Side-chain replacements in a minibinder against a DUF5063 protein

The target was a DUF5063 domain-containing protein from Gammaproteobacteria.

Target sequence: MDNDYTKLVGVVGAFCRTVDHMEDYQRLPWLQTIGAQLEEIDAEMSRLRLELACQFFILPDLDFRFAMFCRLKDFLGDWDGYPLPGDDAADPDDHSGSLADDLTDIYFELDRGLVLYRDDPADPLPAVQLWHTGYVLHWREHLHDARCHLKALLPRFA

Starting binder sequence: PFGPNKRRVKRTLKILLAMDPSLSVEEVLEIASDYIGRPLPPEFRESAKRIKEEGPDNWELLQ

In silico complex, binder last:
């Protein structure tokens, strides 16, 4: 088992900082940076071979989560929405993806692992295991949908 | 704000129940809500019940 997680922790930290400081960027360079960071995060997560371990039963700060979503949605504007397969034909929200929603979910999972990491940087495994479990359970789908949307957007601007 | 994508939520429930089939409907929804980062709408209680009834043999295609 490879225990060198320095690259993963580095790119996770960089991604969270890029999201935190979105208003300091022009929108296109920000999206290019986010796209590269998500690609690297997906590659690192896909290589992990850890057992899944569900250890958290703590509700998140919903007000802060919603505020981040609104910041992202406002920043992204026209580039936020994309079509998404759904189960309920009568519910238009079930057929709509949102890059802001994808990034919010990814951000909060990665950030809560960074909290664990900063509490004990000599032992990164608890943070990495939290990220891996969440990736498999939930945010891998958001990451792949976000990357698909970004691939459709970004080649048109290169 | 906007409703969750139902396919994503159902996939999370299936993976959790594959990991631990003894989870109750209430337990699987609580764990899923933690990783999704928000309370799940009450309609997902029926989804979890149906997924438990289907059994793990129908979940192999998710892996």
């Amino acid at each position: 088992m490879d225990n060198d997680y320095t690259k993963l922790v580095g790119v996770v930290g960089a991604f969270c900082r890029t999201v935190d400081h979105m208003e300091d960027y022009q929108r296109l360079p920000w999206l290019q940076t986010i796209g590269a960071q998500l690609e690297e995060i997906d590659a690192e997560m896909s290589r992990l071979r850890l057992e899944l371990a569900c250890q958290f039963f703590i509700l998140p700060d919903l007000d802060f989560r919603f505020a981040m979503f609104c910041r992202l949605k406002d920043f992204l504007g026209d580039w936020d929405g994309y079509p998404l397969p759904g189960d309920d034909a009568a519910d238009p929200d079930d057929h709509s993806g949102s890059l802001a929603d994808d990034l919010t979910d990814i951000y909060f999972e990665l950030d809560r692992g960074l909290v664990l990491y900063r509490d004990d940087p000599a032992d990164p495994l608890p943070a990495v295991q939290l990220w891996h479990t969440g990736y498999v359970l939930h945010w891998r789908e958001h990451l792949h949908d976000a990357r698909c949307h970004l691939k459709a957007l970004l080649p048109r601007f290169a | 704000p906007f409703g969750p994508n139902k396919r994503r939520v159902k996939r999370t429930l299936k993976i959790l129940l594959a990991m631990d089939p003894s989870l109750s409907v209430e337990e699987v929804l609580e764990i899923a809500s933690d990783y999704i980062g928000r309370p799940l709408p009450p309609e997902f209680r029926e989804s979890a019940k149906r997924i438990k009834e289907e059994g793990p043999d129908n979940w192999e295609l998710l892996q």

All structures and changes in binding were computed predictions, and none was checked by experiment.

Model output for the first step, Pro1 to Met, indicated essentially unaltered binding. Neither residue made steady contact with the target from this terminal loop position, and the parent sequence kept its proline.

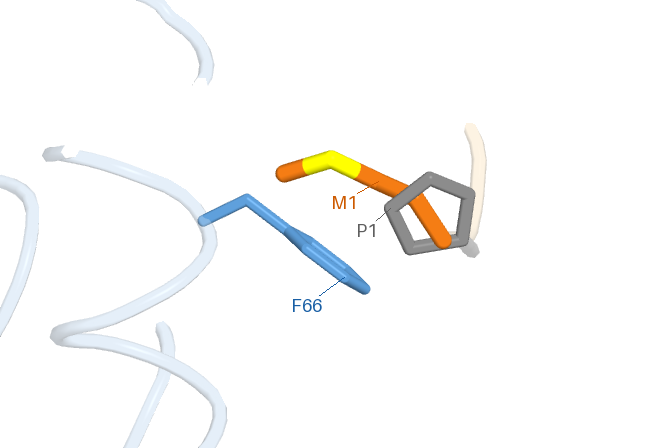
Pro1 to Met, with the old side chain in gray, the new one in orange and target Phe66 in blue. The close-ups each come from a single predicted structure, whose polar contacts are dashed; the text follows the consensus of the predictions, so the two can differ.

As for Tyr35 to Leu, in helix 2, the binder was predicted to bind far worse. The tyrosine had rested against target Cys54, Thr133, Gly134 and Leu137, whereas leucine reached only Leu137. The smaller side chain apparently could not cover the surface spanned by the ring, and tyrosine stayed.

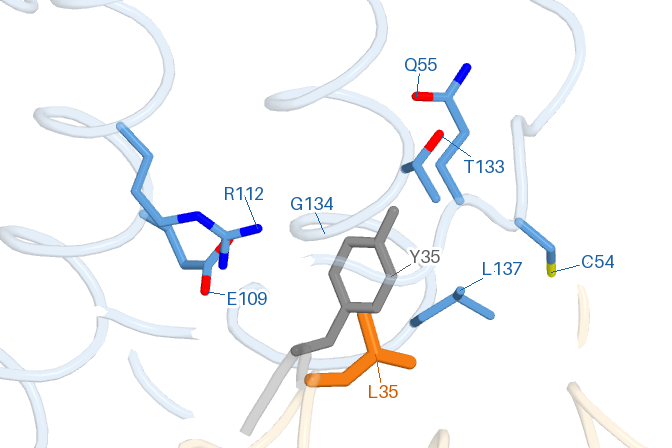
Tyr35 to Leu, with target residues including Cys54, Thr133, Gly134 and Leu137.

The predicted affinity conferred by Ile36 to Val, also in helix 2, exceeded that of the parent sequence. Both residues lay against target His138 and hydrogen-bonded through their backbone to target Arg65, so the contacts did not explain the gain. Val36 was carried forward.

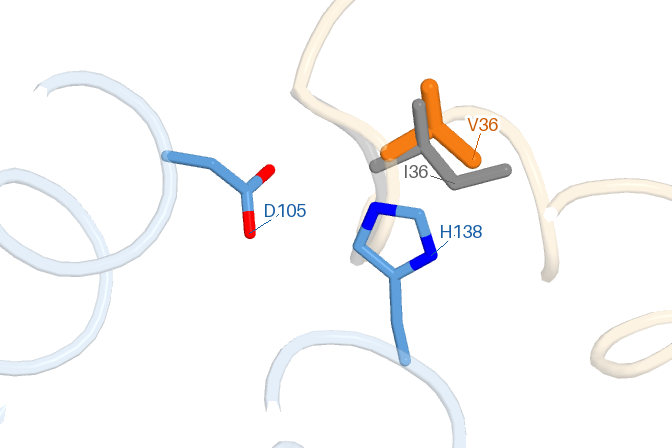
Ile36 to Val, with target Asp105 and His138.

Modelling of Pro39 to Ile, in the loop after helix 2, showed little change in binding. The proline's contact with target Leu62 disappeared, while binder Arg7 gained a hydrogen bond to the backbone of target Gly86. The replacement was not kept.

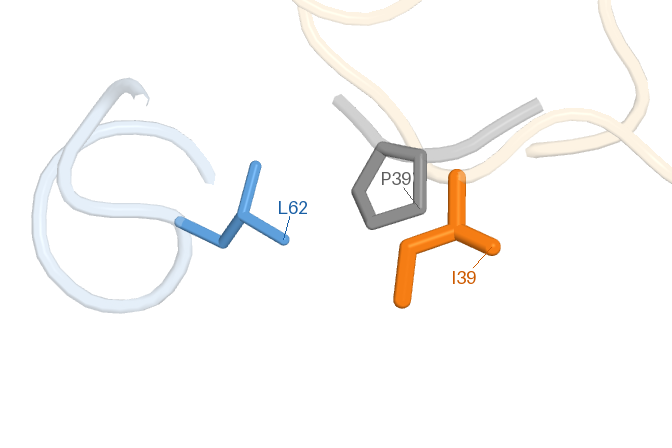
Pro39 to Ile, with target Leu62.

With Lys10 to Leu, in helix 1, predicted binding ended up much weaker. Leucine could not replace the lysine's salt bridge to target Asp87 and found no steady partner. The lost charge pair may have been responsible, although contacts also shifted around binder Asn5. Lysine was retained.

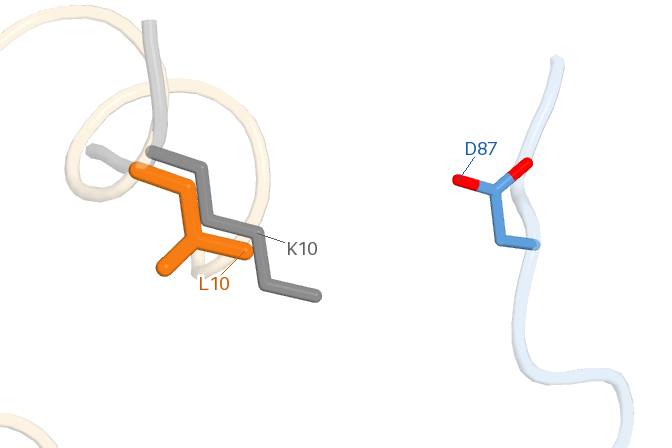
Lys10 to Leu, with target Asp87.

The computed affinity conferred by Arg8 to Asp in helix 1, together with Ser33 to Trp in helix 2, trailed far behind that of the parent sequence. Arg8 had formed salt bridges with target Asp102 and Asp145. Aspartate instead hydrogen-bonded to target His138 and His142 and sat near the like charge of Asp105. Ser33 had only grazed target Leu59, while tryptophan lay against target Pro60. Placing a carboxylate among acidic residues was a plausible cost, but neither replacement was tested alone, and both were dropped.

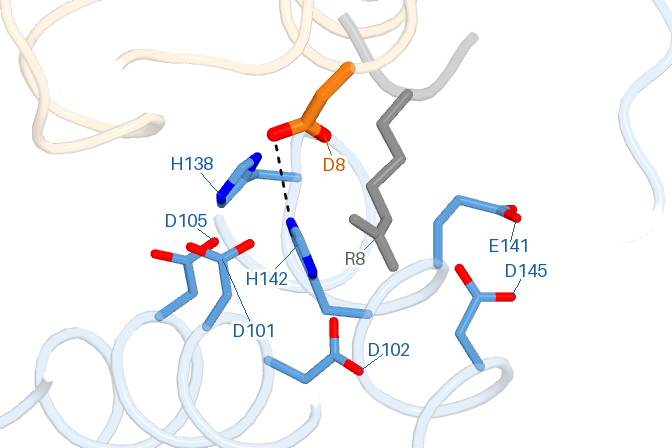
Arg8 to Asp, with target residues including Asp102, Asp105, His138, His142 and Asp145.

For Met19 to Gln, in helix 1, the model returned about the same binding. Glutamine, similar in length though more polar, preserved the contact with target Leu52. The parent sequence was unchanged.

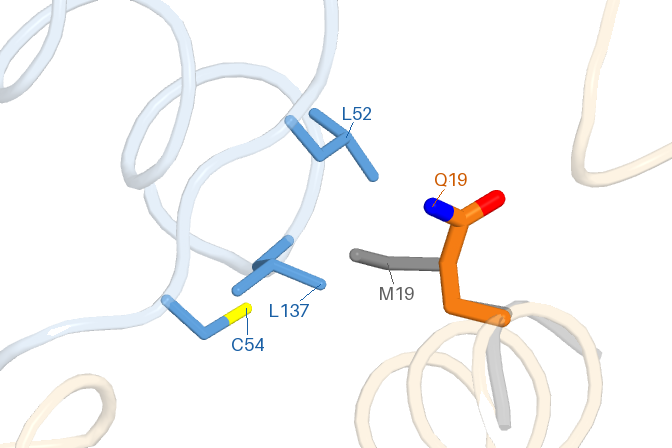
Met19 to Gln, with target Leu52, Cys54 and Leu137.

As for Leu16 to Met, a turn earlier in that helix, the binder was expected to bind worse. Both side chains touched target Leu137, but binder Arg11 lost its hydrogen bond to the backbone of target Val136. Branched leucine may have seated the helix better than flexible methionine, and it stayed.

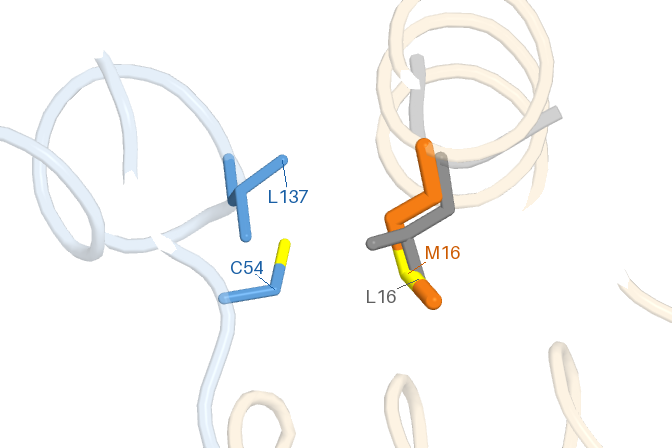
Leu16 to Met, with target Cys54 and Leu137.

The modelled affinity conferred by Lys10 to Ala with Asp34 to Ser fell below that of the parent sequence. Alanine gave up the salt bridge to target Asp87. In helix 2, serine exchanged a salt bridge with target Arg112 for a backbone hydrogen bond to it and contact with target Phe57. The result was consistent with a role for Lys10 without isolating it, and neither replacement was kept.

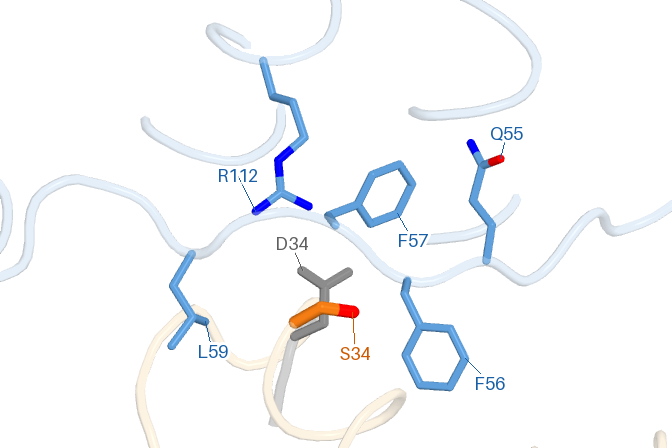
Asp34 to Ser, with target residues including Phe57 and Arg112.

Model output for Asp34 to Trp with Arg38 to Asp suggested roughly unaltered binding. Tryptophan lost the bridge to target Arg112 but spread across Gln55, Phe56 and Phe57. Arg38, in the binder's loop, had paired with target Asp101 near the like charge of Arg65, whereas aspartate merely brushed target Leu62. New packing and relief of repulsion may have offset the lost bridges. The pair was not adopted.

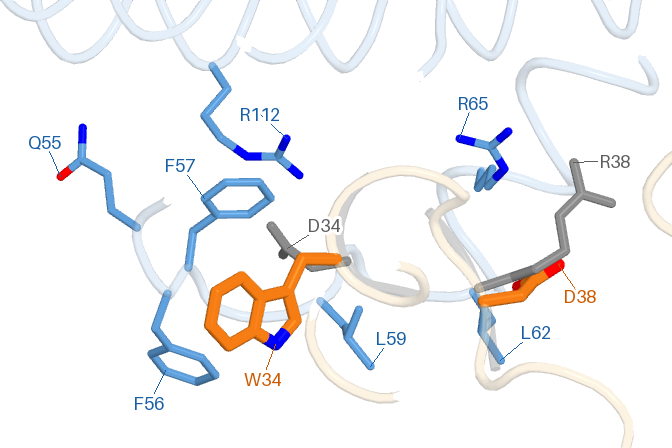
Asp34 to Trp and Arg38 to Asp, with target residues including Gln55, Phe56, Phe57, Leu62, Arg65 and Arg112.

With Tyr35 to Ala and Val36 to Ser, the binder ended up far weaker in the prediction. Alanine touched target Phe56 and Leu137 but lost the tyrosine's contacts with Thr133 and Gly134 and its hydrogen bond to the Gln55 backbone. Serine remained against target His138 without the backbone bond to Arg65. Removing the ring probably contributed, given the earlier leucine result, and both replacements were discarded.

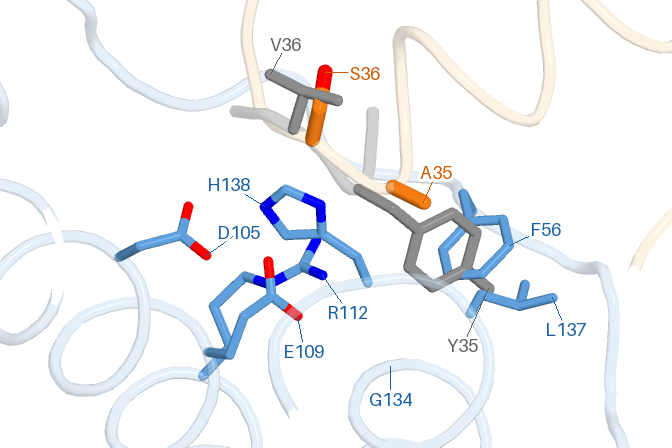
Tyr35 to Ala and Val36 to Ser, with target residues including Phe56, Gly134, Leu137 and His138.

The predicted affinity conferred by Leu16 to Gln trailed that of the parent sequence by a wide margin. The variant could not be placed reliably on the target, so its contacts were unknown. A polar amide was presumably a poor partner for target Leu137, and leucine was retained.

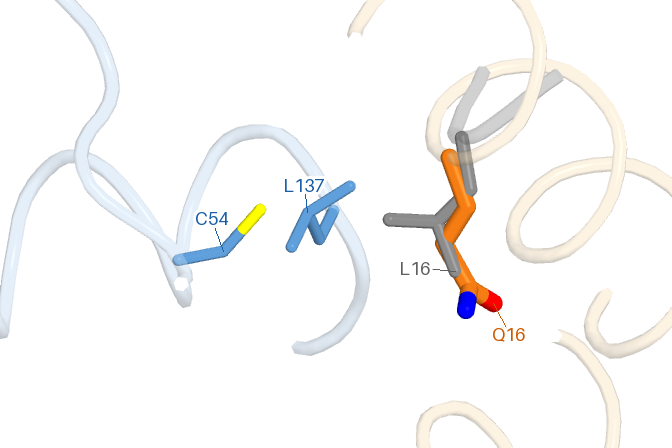
Leu16 to Gln, with target Cys54 and Leu137.

Modelling of Arg8 to Tyr with Asp34 to Lys indicated improved binding. Tyrosine gave up the bridges to target Asp102 and Asp145, but lay against Glu141, His142 and Asp145 and hydrogen-bonded to the last. Binder Arg7 took over the charge pairing with target Asp145. Lys34 rested on target Phe57, and the bridge to Arg112 was gone. Either replacement might have supplied the gain, and both entered the parent sequence.

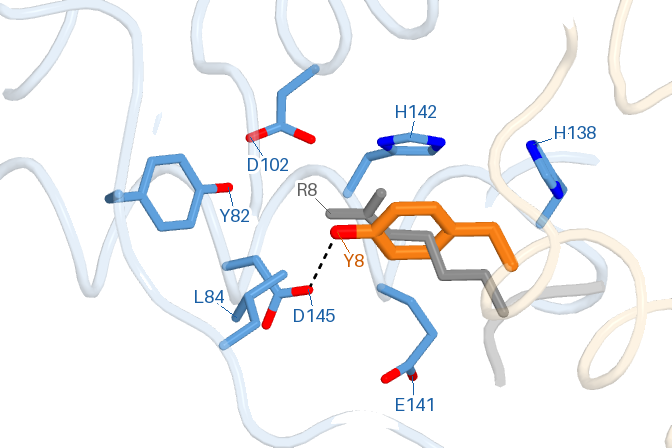
Arg8 to Tyr, with target residues including Asp102, Glu141, His142 and Asp145.

As for Tyr35 to Leu, repeated in this new parent sequence, the binder was predicted to bind worse. Of the ring's contacts with target Cys54, Phe57, Thr133, Gly134 and Leu137, leucine kept only the last. This step again suggested a need for broad coverage, and tyrosine stayed.

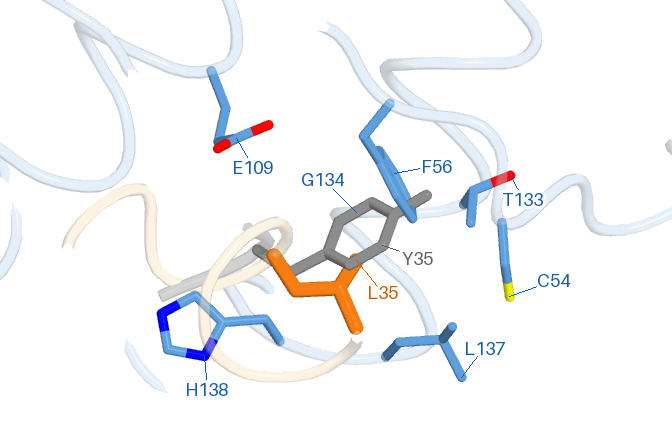
Tyr35 to Leu, with target residues including Cys54, Thr133, Gly134 and Leu137.

The computed affinity conferred by Ile15 to Arg, in helix 1, surpassed that of the parent sequence. Arginine preserved the isoleucine's packing against target Leu137 and added a hydrogen bond to its backbone and a salt bridge to target Glu141. Binder Met19 also gained contacts with target Ala53, Cys54 and Leu137. An aliphatic stem with a charged tip seemed to suit this mixed surface despite nearby target Arg140, and Arg15 was carried forward.

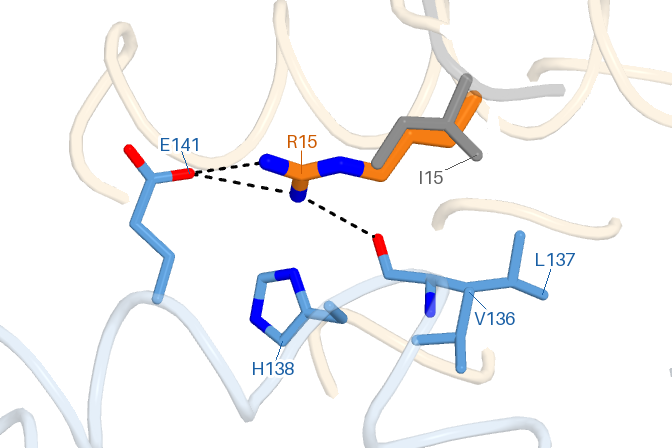
Ile15 to Arg, with target Val136, Leu137, His138 and Glu141.

Model output for Arg7 to Phe, in helix 1, pointed to severely impaired binding. Arginine had touched target Leu84, hydrogen-bonded to the Pro85 backbone and paired with Asp145. A phenyl ring could supply neither polar interaction, though this explanation remained tentative because no dependable complex was obtained. Arginine stayed.

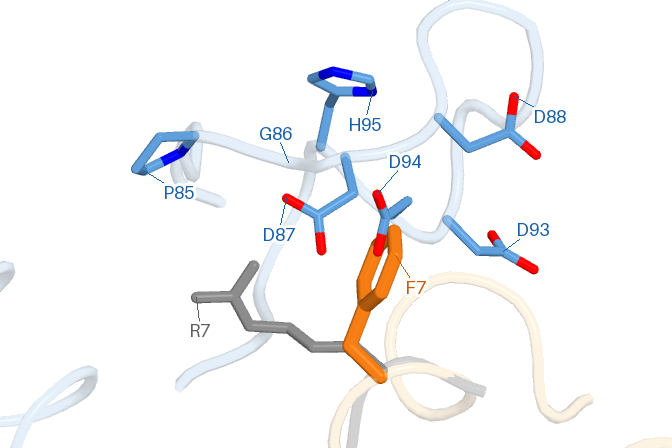
Arg7 to Phe, laid onto the parent sequence's pose, with target residues including Pro85, Asp87 and Asp94.

With Tyr35 to Arg, predicted binding ended up far worse. Arginine reached target Thr133 and Leu137 but lost Cys54, Phe57, Gly134 and His138, and binder Arg15 lost its bond to the target backbone. A flexible, charged chain appeared to be a poor substitute for the ring and was rejected.

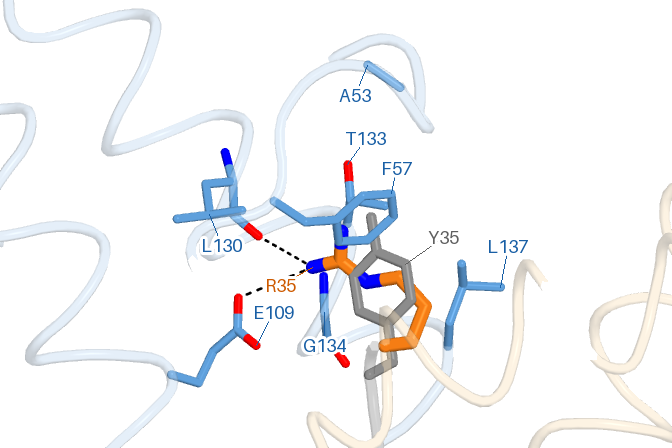
Tyr35 to Arg, with target residues including Phe57, Thr133, Gly134 and Leu137.

The best design combined Arg8 to Tyr, Ile15 to Arg, Asp34 to Lys and Ile36 to Val. It was predicted to bind far better than the starting binder, with a confidently modelled interface.

Final binder sequence: PFGPNKRYVKRTLKRLLAMDPSLSVEEVLEIASKYVGRPLPPEFRESAKRIKEEGPDNWELLQ

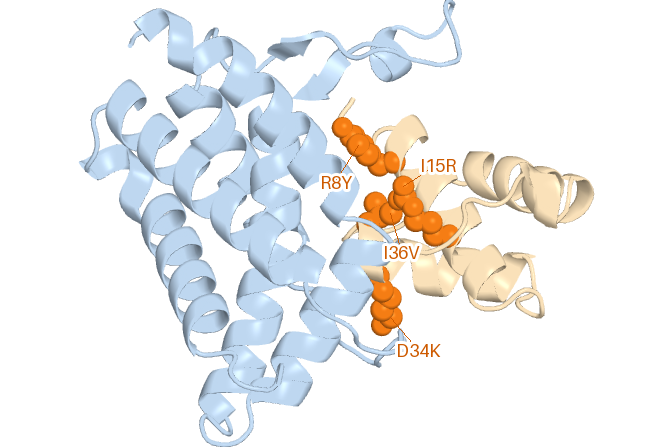
The whole final complex, with the target in pale blue, the binder in pale orange and the side chains that differ from the start as orange spheres.

Overall, the predictions favored a binder that gathered side chains around target Leu137: a broad tyrosine ring at position 35, leucine at 16, and an arginine at 15 that also reached target Glu141. Valine was preferred to isoleucine at binder position 36, against target His138. Toward the target's acidic residues, they favored binder Arg7 and Lys10, although the lysine's salt bridge was absent from the final model. Binder Tyr8 and Lys34 were supported only as a pair, while positions 1, 19 and 39 tolerated the replacements tried. The predictions argued against smaller or charged side chains at 35, methionine or glutamine at 16, nonpolar residues at 7 or 10 and, less certainly, an acidic residue at 8.